Interviewer: The target is a DUF1905 domain-containing protein from the Terrabacteria group. Target sequence: MTGDALEVTGEVWYWRGPAPYHFVTVPMPQAEEIREIAAEVTYGWGMIPVSGRLGATEFTTSLWPKDGGYVVPLKDAVRRAEQIDLDDTVTVHLTIAPRDR
The binder is a nanobody, numbered sequentially along its chain. Starting sequence: QVQLVESGGGLAQAGGSLRLSCAASGRTSGIAASAWFRQPPGKEREFVAAGLWLFGITYYADSVKGRFTISRDNAKNTVYLQMNSLKPEDTAVYYCAALRLDDDDPDGFKQYWGQGTQVTVSS
The structures and the direction of every binding change discussed here come from computation, and no measurement has confirmed them. Trial 1 puts F55L, I57L, A97V and D103I into the binder. Would the predicted complex with the target be more or less stable?

Designer: Less stable, by a large predicted margin, so the parent sequence stays. In CDR2, the binder's Phe55 lies against the target's Trp13, Trp15, Phe23, Lys66 and Val71, and Ile57 touches Pro65. In CDR3, Ala97 meets Trp45, while Asp103 hydrogen-bonds to Tyr21 and sits by Lys75. With all four changed, the model finds no placement it trusts. Isoleucine cannot replace aspartate's charge or hydrogen bonds, which may contribute, but the four substitutions cannot be separated.

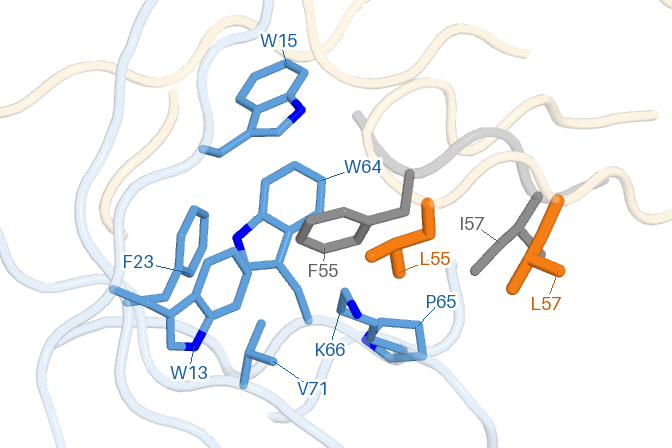
F55L and I57L in close-up, with the old side chains gray, the new ones orange and target residues including Trp13, Trp15, Phe23 and Pro65 blue. Each close-up shows one of several predicted models, with close polar atoms joined by dashes; the text counts only contacts that most of the models share.

Interviewer: Trial 2 returns to the same parent sequence with F55L, D105Y, G108F and F109Y. What happens to predicted binding of the target?

Designer: Binding probably deteriorates, and the expected loss is large; the parent sequence is kept. Phe55 has the aromatic contacts already described. In CDR3, Asp105 offers a backbone hydrogen bond to Lys75, Gly108 only grazes Thr61 and Lys75, and Phe109 covers Tyr43 and Met47. The variant has no dependable modelled position, so its new contacts cannot be read. Leucine is smaller than phenylalanine and not aromatic, so it may fill the Phe55 site poorly, though three other changes came with it.

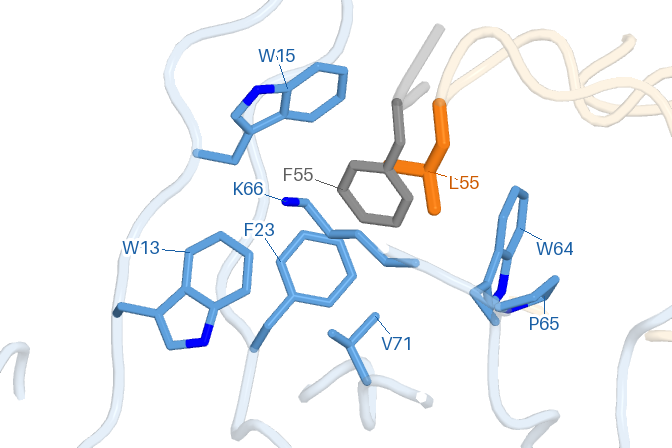
F55L in close-up, beside the target's Trp13, Trp15, Phe23, Trp64, Pro65, Lys66 and Val71.

Interviewer: Trial 3 pairs A35W with F55L. Would that be considered an affinity-maturing change?

Designer: No, it is predicted to erode affinity severely, and the parent sequence stands. Ala35, in CDR1, is a small residue resting on the target's Trp45. Tryptophan is far bulkier and may not fit there, while F55L again gives up an aromatic ring. The predicted placement is lost, and the pair leaves open which substitution matters more.

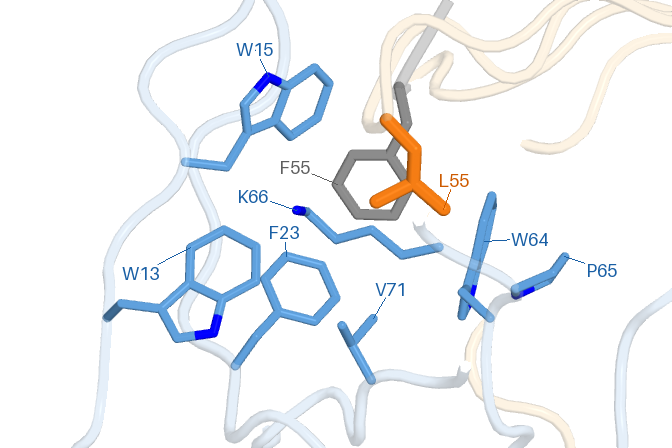
F55L in close-up, with the target's Trp13, Trp15, Phe23, Trp64, Pro65, Lys66 and Val71.

Interviewer: Trial 4 combines Y59F, L99M, D103Y and D107S. Is the variant a gain or a loss for binding, in your view?

Designer: Seemingly a loss, and a heavy one by prediction; nothing is carried forward. Tyr59 in CDR2 merely brushes Trp45 and Pro65. In CDR3, Leu99 touches Trp45 and Met47, Asp103 serves Tyr21 and Lys75, and Asp107 forms a salt bridge with Arg99 plus backbone hydrogen bonds to Ser62. No reliable pose remains. Serine has no charge to offer Arg99, a plausible part of the cost, but not an isolated one.

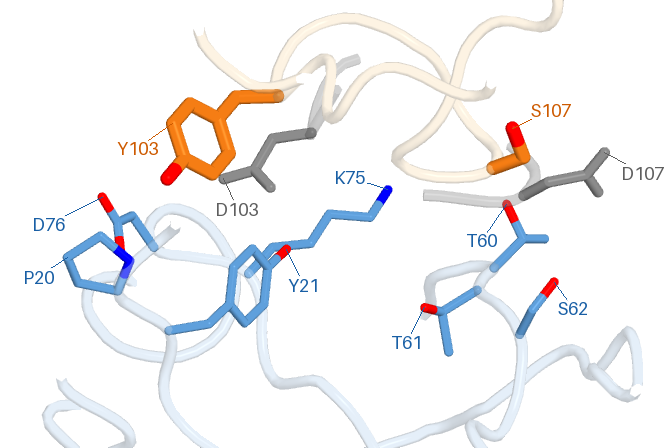
D103Y and D107S in close-up, near the target's Tyr21, Ser62, Lys75 and Asp76.

Interviewer: Trial 5 tries Y59N and D103G on that parent sequence. Would the modelled complex be more or less stable?

Designer: About equally stable, by prediction, so the parent sequence is retained. Asn59 gains a hydrogen bond to the backbone of the target's Trp45. Gly103 loses its predecessor's hydrogen bonds to Tyr21, Lys75 and Asp76. Pro106 and Asp107 also lose backbone hydrogen bonds to Thr60, Thr61 and Ser62, while Phe37, Phe47 and Ala50 pick up contacts with Trp45 or Gly44. The gains may offset the losses.

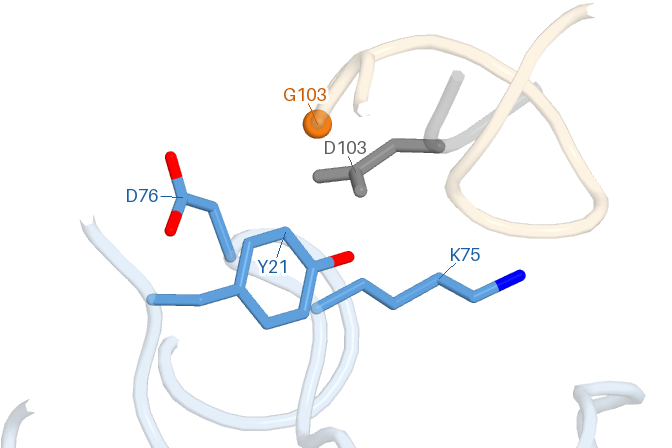
D103G in close-up, with the target's Tyr21, Lys75 and Asp76.

Interviewer: Trial 6 carries Y59I and F109L. What happens to predicted binding?

Designer: Binding probably stays level, and the parent sequence is unchanged. Ile59 still only skims Trp45. At position 109 in CDR3, leucine keeps the contact with Met47, gives up Tyr43 and reaches Trp64. Both side chains there are hydrophobic, which may be why the exchange is tolerated.

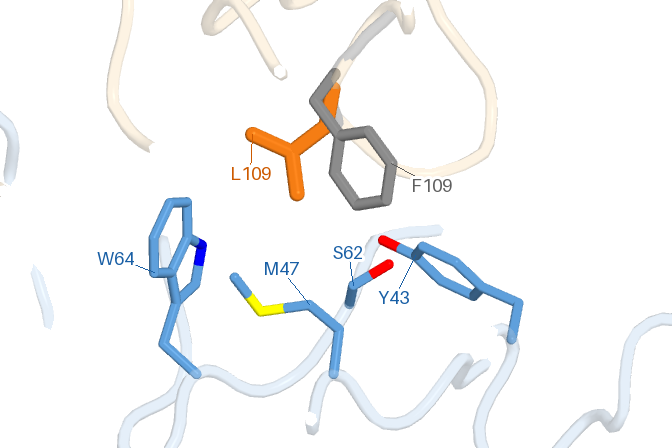
F109L in close-up, with the target's Tyr43, Met47, Ser62 and Trp64.

Interviewer: Trial 7 brings L52I, I57L, P106M and D107E. Would this be considered affinity-maturing?

Designer: No, it is expected to erode affinity, plainly though not drastically, so it is dropped. In CDR2, residue 52 moves from Pro65 to Met47 and Trp64, and Leu57 stays on Pro65. In CDR3, Met106 shifts its backbone hydrogen bonds to Thr60 and Lys75 and touches Phe59 and Val78. Glu107 loses both the Arg99 salt bridge and the Ser62 hydrogen bonds. Glutamate keeps the negative charge but is longer, so that length may misplace it; the other changes could also contribute.

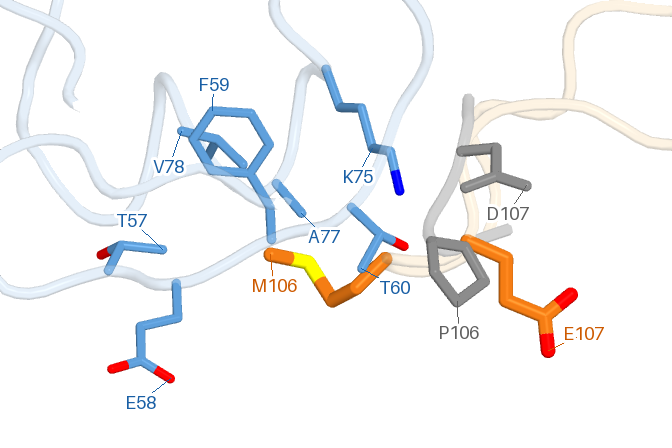
P106M and D107E in close-up, with the old binder laid onto the new pose and the target's Phe59, Thr60, Lys75 and Val78 shown.

Interviewer: Trial 8 is D107G with F109W. A gain or a loss, in your view?

Designer: Seemingly a loss, of plain size in the predictions, and the parent sequence holds. Gly107 has only a backbone hydrogen bond to Thr60, where Asp107 had Ser62 and the Arg99 salt bridge. Trp109 leaves Tyr43 and Met47 for Thr61 and Trp64, and Leu101 loses Trp64. Glycine's lack of charge probably hurts opposite Arg99, though the tryptophan may share the blame.

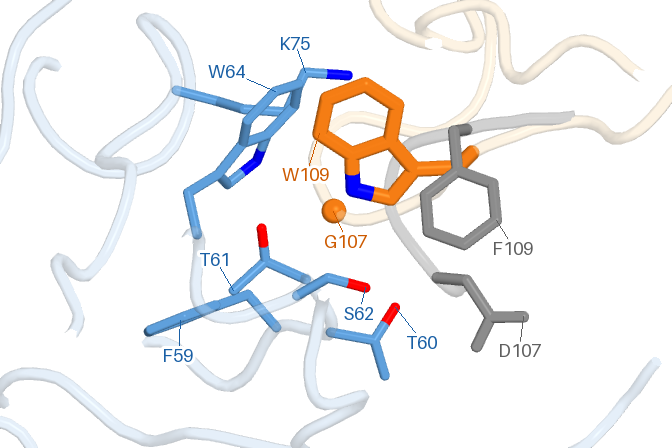
D107G and F109W in close-up, with the old binder laid onto the new pose and the target's Thr60, Thr61, Ser62 and Trp64 shown.

Interviewer: Trial 9 has S34M, L99P, D107N and K110I. More or less stable, as modelled?

Designer: Less stable, by a plain predicted margin, so these are discarded too. The whole binder shifts. Met34 in CDR1 grazes Trp45 as serine did; in CDR3, Pro99 keeps Trp45 but loses Met47, and Ile110 newly touches Trp45. Asn107 makes a backbone hydrogen bond to Lys75 instead of its old links to Ser62 and Arg99. Asparagine is neutral, so the lost salt bridge may weigh here, but the shift blurs any single cause.

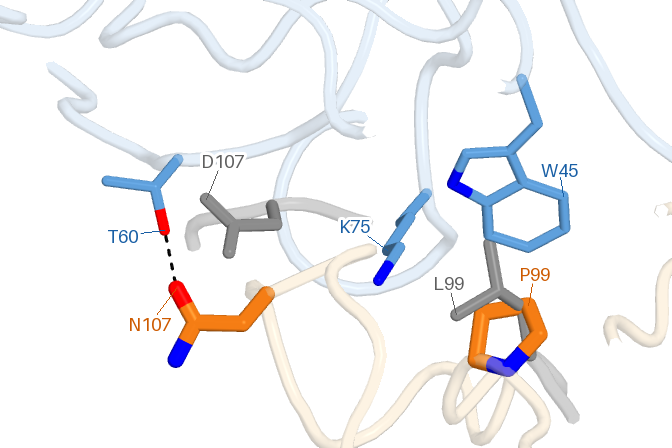
D107N and L99P in close-up, with the old binder laid onto the new pose and the target's Trp45, Thr60 and Lys75 shown.

Interviewer: Trial 10 makes L54M and I57T, both in CDR2. What happens to predicted binding?

Designer: Binding probably stays level, and the parent sequence remains. Met54 keeps the backbone hydrogen bond to Trp15 and the contacts with Trp15, Ala19 and Phe23, but leaves Trp64. Thr57 lets go of Pro65. Methionine is hydrophobic like leucine, which may make that swap mild, and the Pro65 contact looks dispensable here.

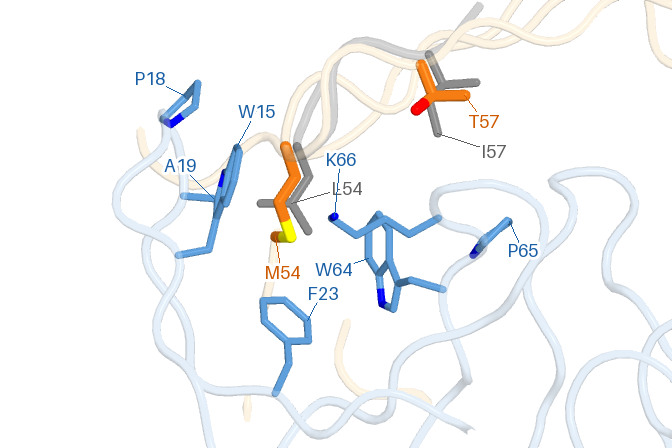
L54M and I57T in close-up, with the target's Trp15, Phe23, Trp64 and Pro65.

Interviewer: Trial 11 introduces W53Y, Y59A, L101F and D103E. Would that be considered an affinity-maturing change?

Designer: Yes, it is predicted to mature affinity, by a plain margin, and all four substitutions enter the new parent sequence. Tyr53 and Ala59 in CDR2 have no steady target contact. In CDR3, Phe101 keeps Ala19 and Trp64 and adds Tyr21. Glu103 retains the hydrogen bonds to Tyr21, Lys75 and the backbone of Asp76. Phenylalanine's larger aromatic surface may help among those aromatic neighbors, but the four arrived together.

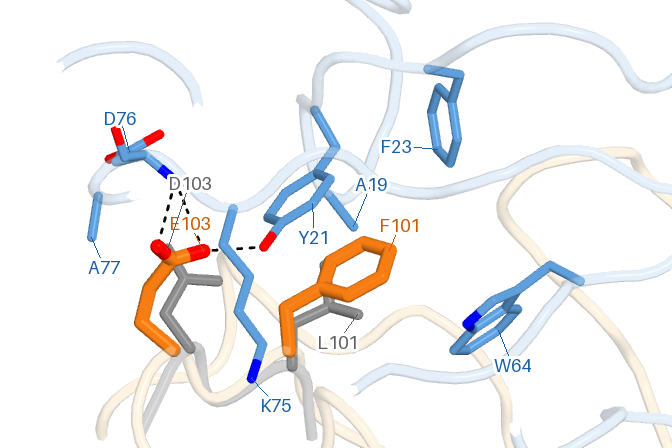
D103E and L101F in close-up, with the target's Ala19, Tyr21, Trp64, Lys75 and Asp76.

Interviewer: On that new parent sequence, trial 12 makes E103N and G108L. A gain or a loss?

Designer: Seemingly a loss, and a large one by prediction, so Glu103 and Gly108 stay. Glu103 bonds to Tyr21 and lies against Lys75; Gly108 just brushes Thr61 and Lys75. The variant yields no trustworthy placement. Asparagine lacks the charge that suits Lys75, and leucine adds bulk where glycine has no side chain. Either could be responsible.

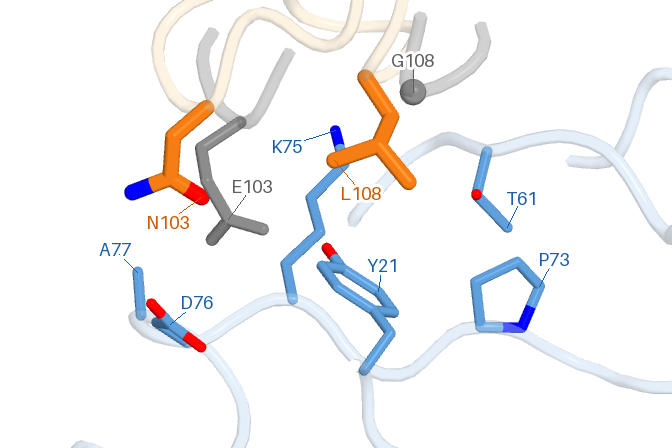
E103N and G108L in close-up, with the target's Tyr21, Thr61, Lys75 and Asp76.

Interviewer: Trial 13 adds A33E and I57P. Would the modelled complex be more or less stable?

Designer: More stable, by a plain predicted margin, and both substitutions join the parent sequence. Glu33, in CDR1, still rests on Trp45, as alanine did. Pro57 grazes Asp67 instead of Pro65 and Lys66. Elsewhere, Phe37 reaches Trp45, Tyr53 reaches Trp15 and Leu54 gains a backbone hydrogen bond to Lys66, while Ser29 loses one to Ala19 and Phe55 leaves Lys66 and Val71. These mixed contacts do not clearly explain the gain.

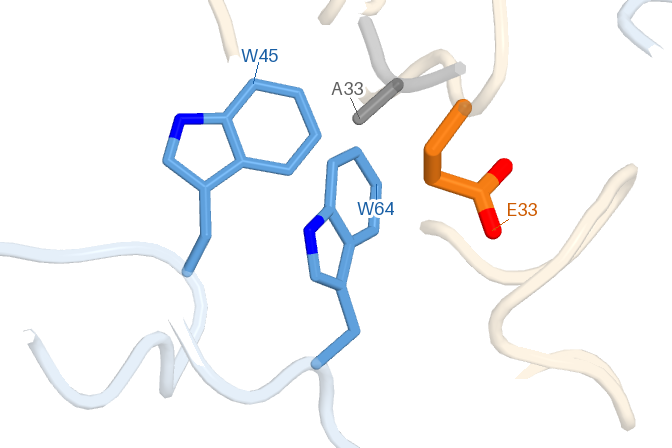
A33E in close-up, with the target's Trp45 and Trp64.

Interviewer: Trial 14 puts A35T and G108T into this updated parent sequence. What happens to predicted binding?

Designer: Binding probably deteriorates, with a large expected drop, and neither threonine is kept. Ala35 sits on Trp45, and Gly108 lies at the edge of Thr61 and Lys75. No firm pose is modelled for the variant. Threonine is larger and more polar than either original residue, which may suit neither site, but the trial cannot tell them apart.

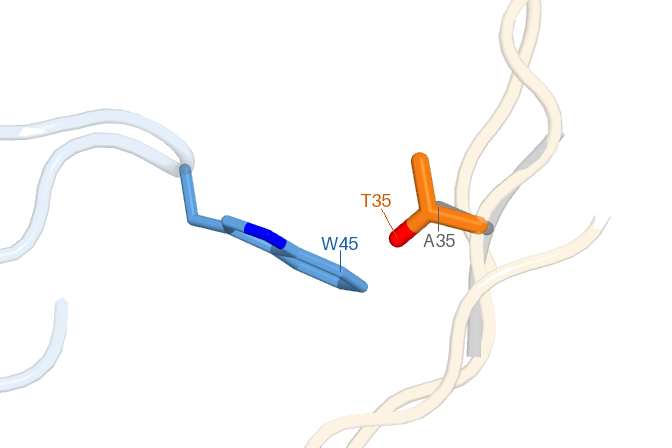
A35T in close-up, laid onto the earlier design's pose beside the target's Trp45.

Interviewer: Trial 15 has G56P, P57Y, F101W and P106R. Is it affinity-maturing?

Designer: No, affinity stays flat in the predictions, and the parent sequence is kept. The binder shifts. Tyr57 gains Gly46 and Pro65. Trp101 holds Trp64 but trades Trp15, Ala19, Tyr21 and Phe23 for Pro73 and Lys75. Arg106 keeps backbone hydrogen bonding with Thr60, and Glu33 now hydrogen-bonds to the backbones of Gly46 and Met47. Tyr53 and Leu54 lose contacts, so gains and losses may balance.

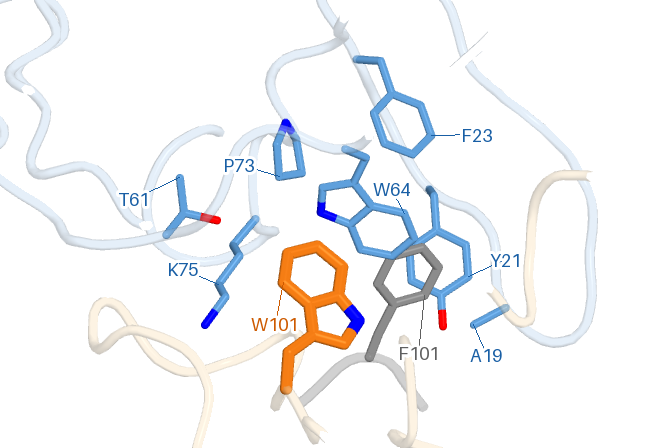
F101W in close-up, with the target's Tyr21, Phe23, Trp64, Pro73 and Lys75.

Interviewer: Trial 16 tests F55H, P57H, F101I and F109R. A gain or a loss, in your view?

Designer: Seemingly a loss, predicted to be large, so the parent sequence survives. Phe55 now covers Trp45, Met47, Trp64 and Pro65; Phe101 spans Trp15, Ala19, Tyr21, Phe23 and Trp64; Phe109 meets Tyr43, Met47, Ser62 and Trp64. The altered binder cannot be placed with confidence. Histidine and arginine are more polar than phenylalanine, a likely poor match for these largely hydrophobic surroundings, though no one change is isolated.

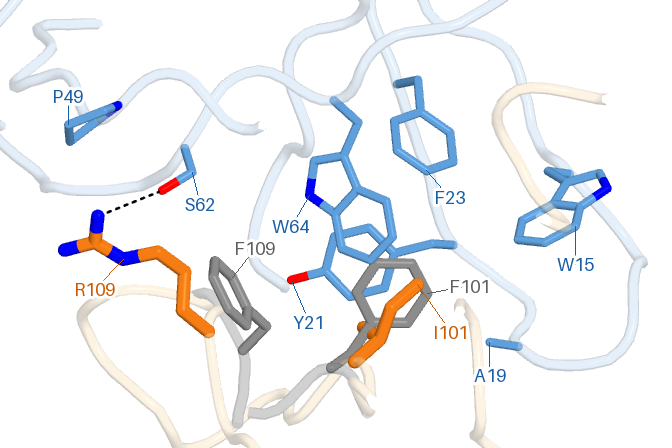
F101I and F109R in close-up, with the target's Trp15, Tyr21, Phe23, Ser62 and Trp64.

Interviewer: Trial 17 makes A98G and E103V, both in CDR3. More or less stable, by prediction?

Designer: Less stable, by a large modelled margin, and both are rejected. Ala98 only skims Trp45, whereas Glu103 bonds to Tyr21 and the backbone of Asp76 and faces Lys75. No credible pose survives. Valine can offer neither charge nor side-chain hydrogen bonds, which may matter. Yet glycine at 103 was tolerated in the starting background alongside Y59N, so that loss alone need not be decisive.

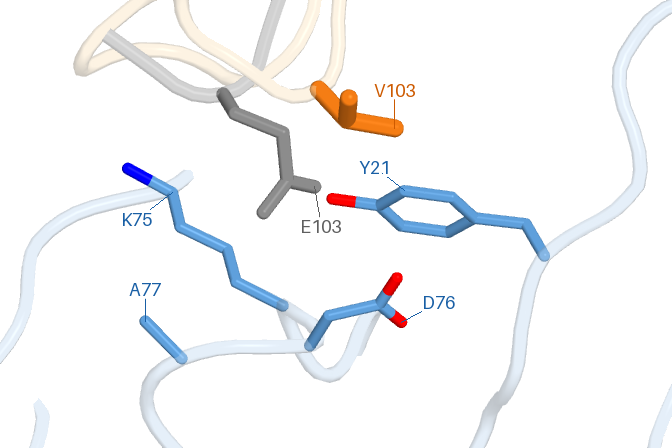
E103V in close-up, with the target's Tyr21, Lys75, Asp76 and Ala77.

Interviewer: Trial 18 combines S29F, L54P, F101L and E103D. What happens to predicted binding?

Designer: Binding probably deteriorates, again by a large margin, and the parent sequence is unchanged. Ser29 in CDR1 grazes Pro18 and Ala19. Leu54 touches Trp15, Phe23, Trp64 and Lys66, with a backbone hydrogen bond to Lys66. The predicted placement fails. Leu101 and Asp103 were both present in the starting design, so S29F or L54P may be the greater problem; proline cannot donate a backbone hydrogen bond, but this remains an inference.

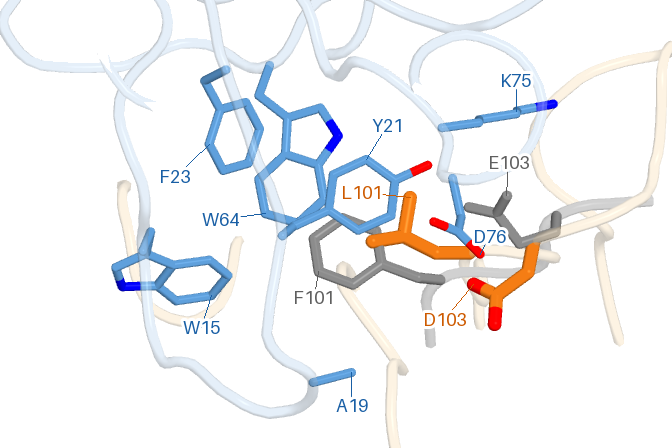
E103D and F101L in close-up, with the target's Trp15, Tyr21, Phe23, Trp64 and Lys75.

Interviewer: Trial 19 carries S29T, G56T, A97L and F109L. Would that be considered affinity-maturing?

Designer: No, it is predicted to erode affinity strongly, so the parent sequence stands. Thr29 loses its light touch on Pro18 and Ala19, Thr56 still skims Asp67, and Leu97 stays on Trp45. Leu109 keeps Met47 and Trp64 but loses Tyr43 and Ser62. Leu54 also drops Phe23 and its Lys66 hydrogen bond, and Phe55 drops Trp64. Those losses point the right way but do not fully explain so large a fall.

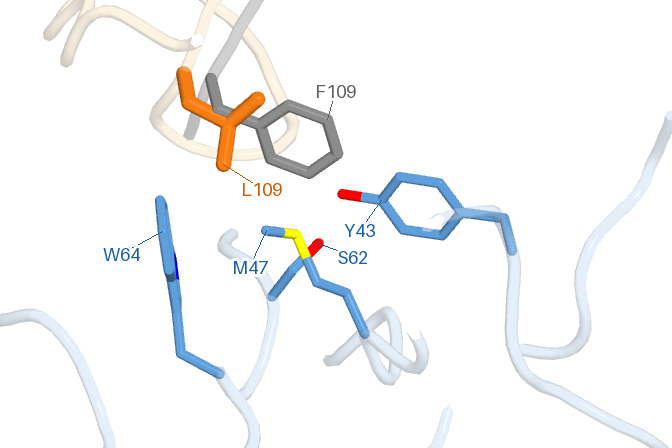
F109L in close-up, with the target's Tyr43, Met47, Ser62 and Trp64.

Interviewer: Which design is the overall best?

Designer: The one from trial 13, carrying A33E, W53Y, I57P, Y59A, L101F and D103E. It is predicted to bind far better than the starting design, with moderate confidence in its modelled interface. Final sequence: QVQLVESGGGLAQAGGSLRLSCAASGRTSGIAESAWFRQPPGKEREFVAAGLYLFGPTAYADSVKGRFTISRDNAKNTVYLQMNSLKPEDTAVYYCAALRFDEDDPDGFKQYWGQGTQVTVSS

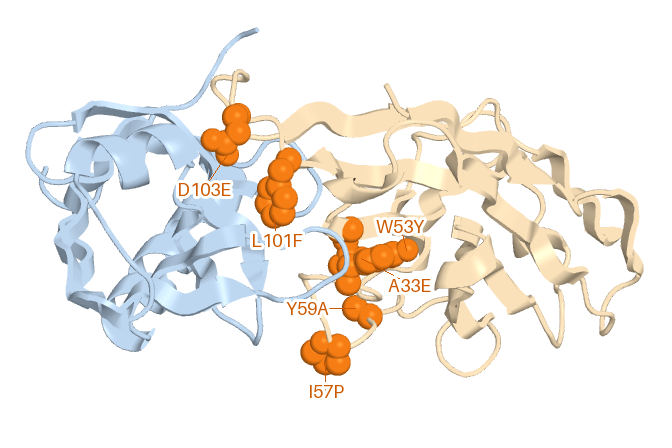
The whole final complex, with the target pale blue, the binder pale orange and the side chains that differ from the start shown as orange spheres.

Interviewer: What does this target want from a binder?

Designer: The predictions favor hydrophobic side chains over its aromatic patch. Phenylalanine at 55 is the safest choice, since every trial replacing it fared far worse, always with other changes. At 101, phenylalanine came with a gain and tryptophan was tolerated; leucine served the start, but returning to it, or using isoleucine, coincided with large losses. Position 54 accepts leucine or methionine, while proline is suspect. At 109, phenylalanine is favored; leucine held level once but not in trial 19.

Around Trp45, small residues at 35 and 97 look prudent, whereas 33 accepts glutamate. Acidic residues suit the basic spots: aspartate at 107 by Arg99, where all four replacements accompanied losses, and glutamate at 103 by Lys75, despite the nearby like charge of Asp76. Glycine at 108 is best left alone, because larger residues there appeared only in failing combinations. Positions 57 and 59 are more forgiving. Most of these lessons come from grouped substitutions, so they are leads to test singly, not settled rules.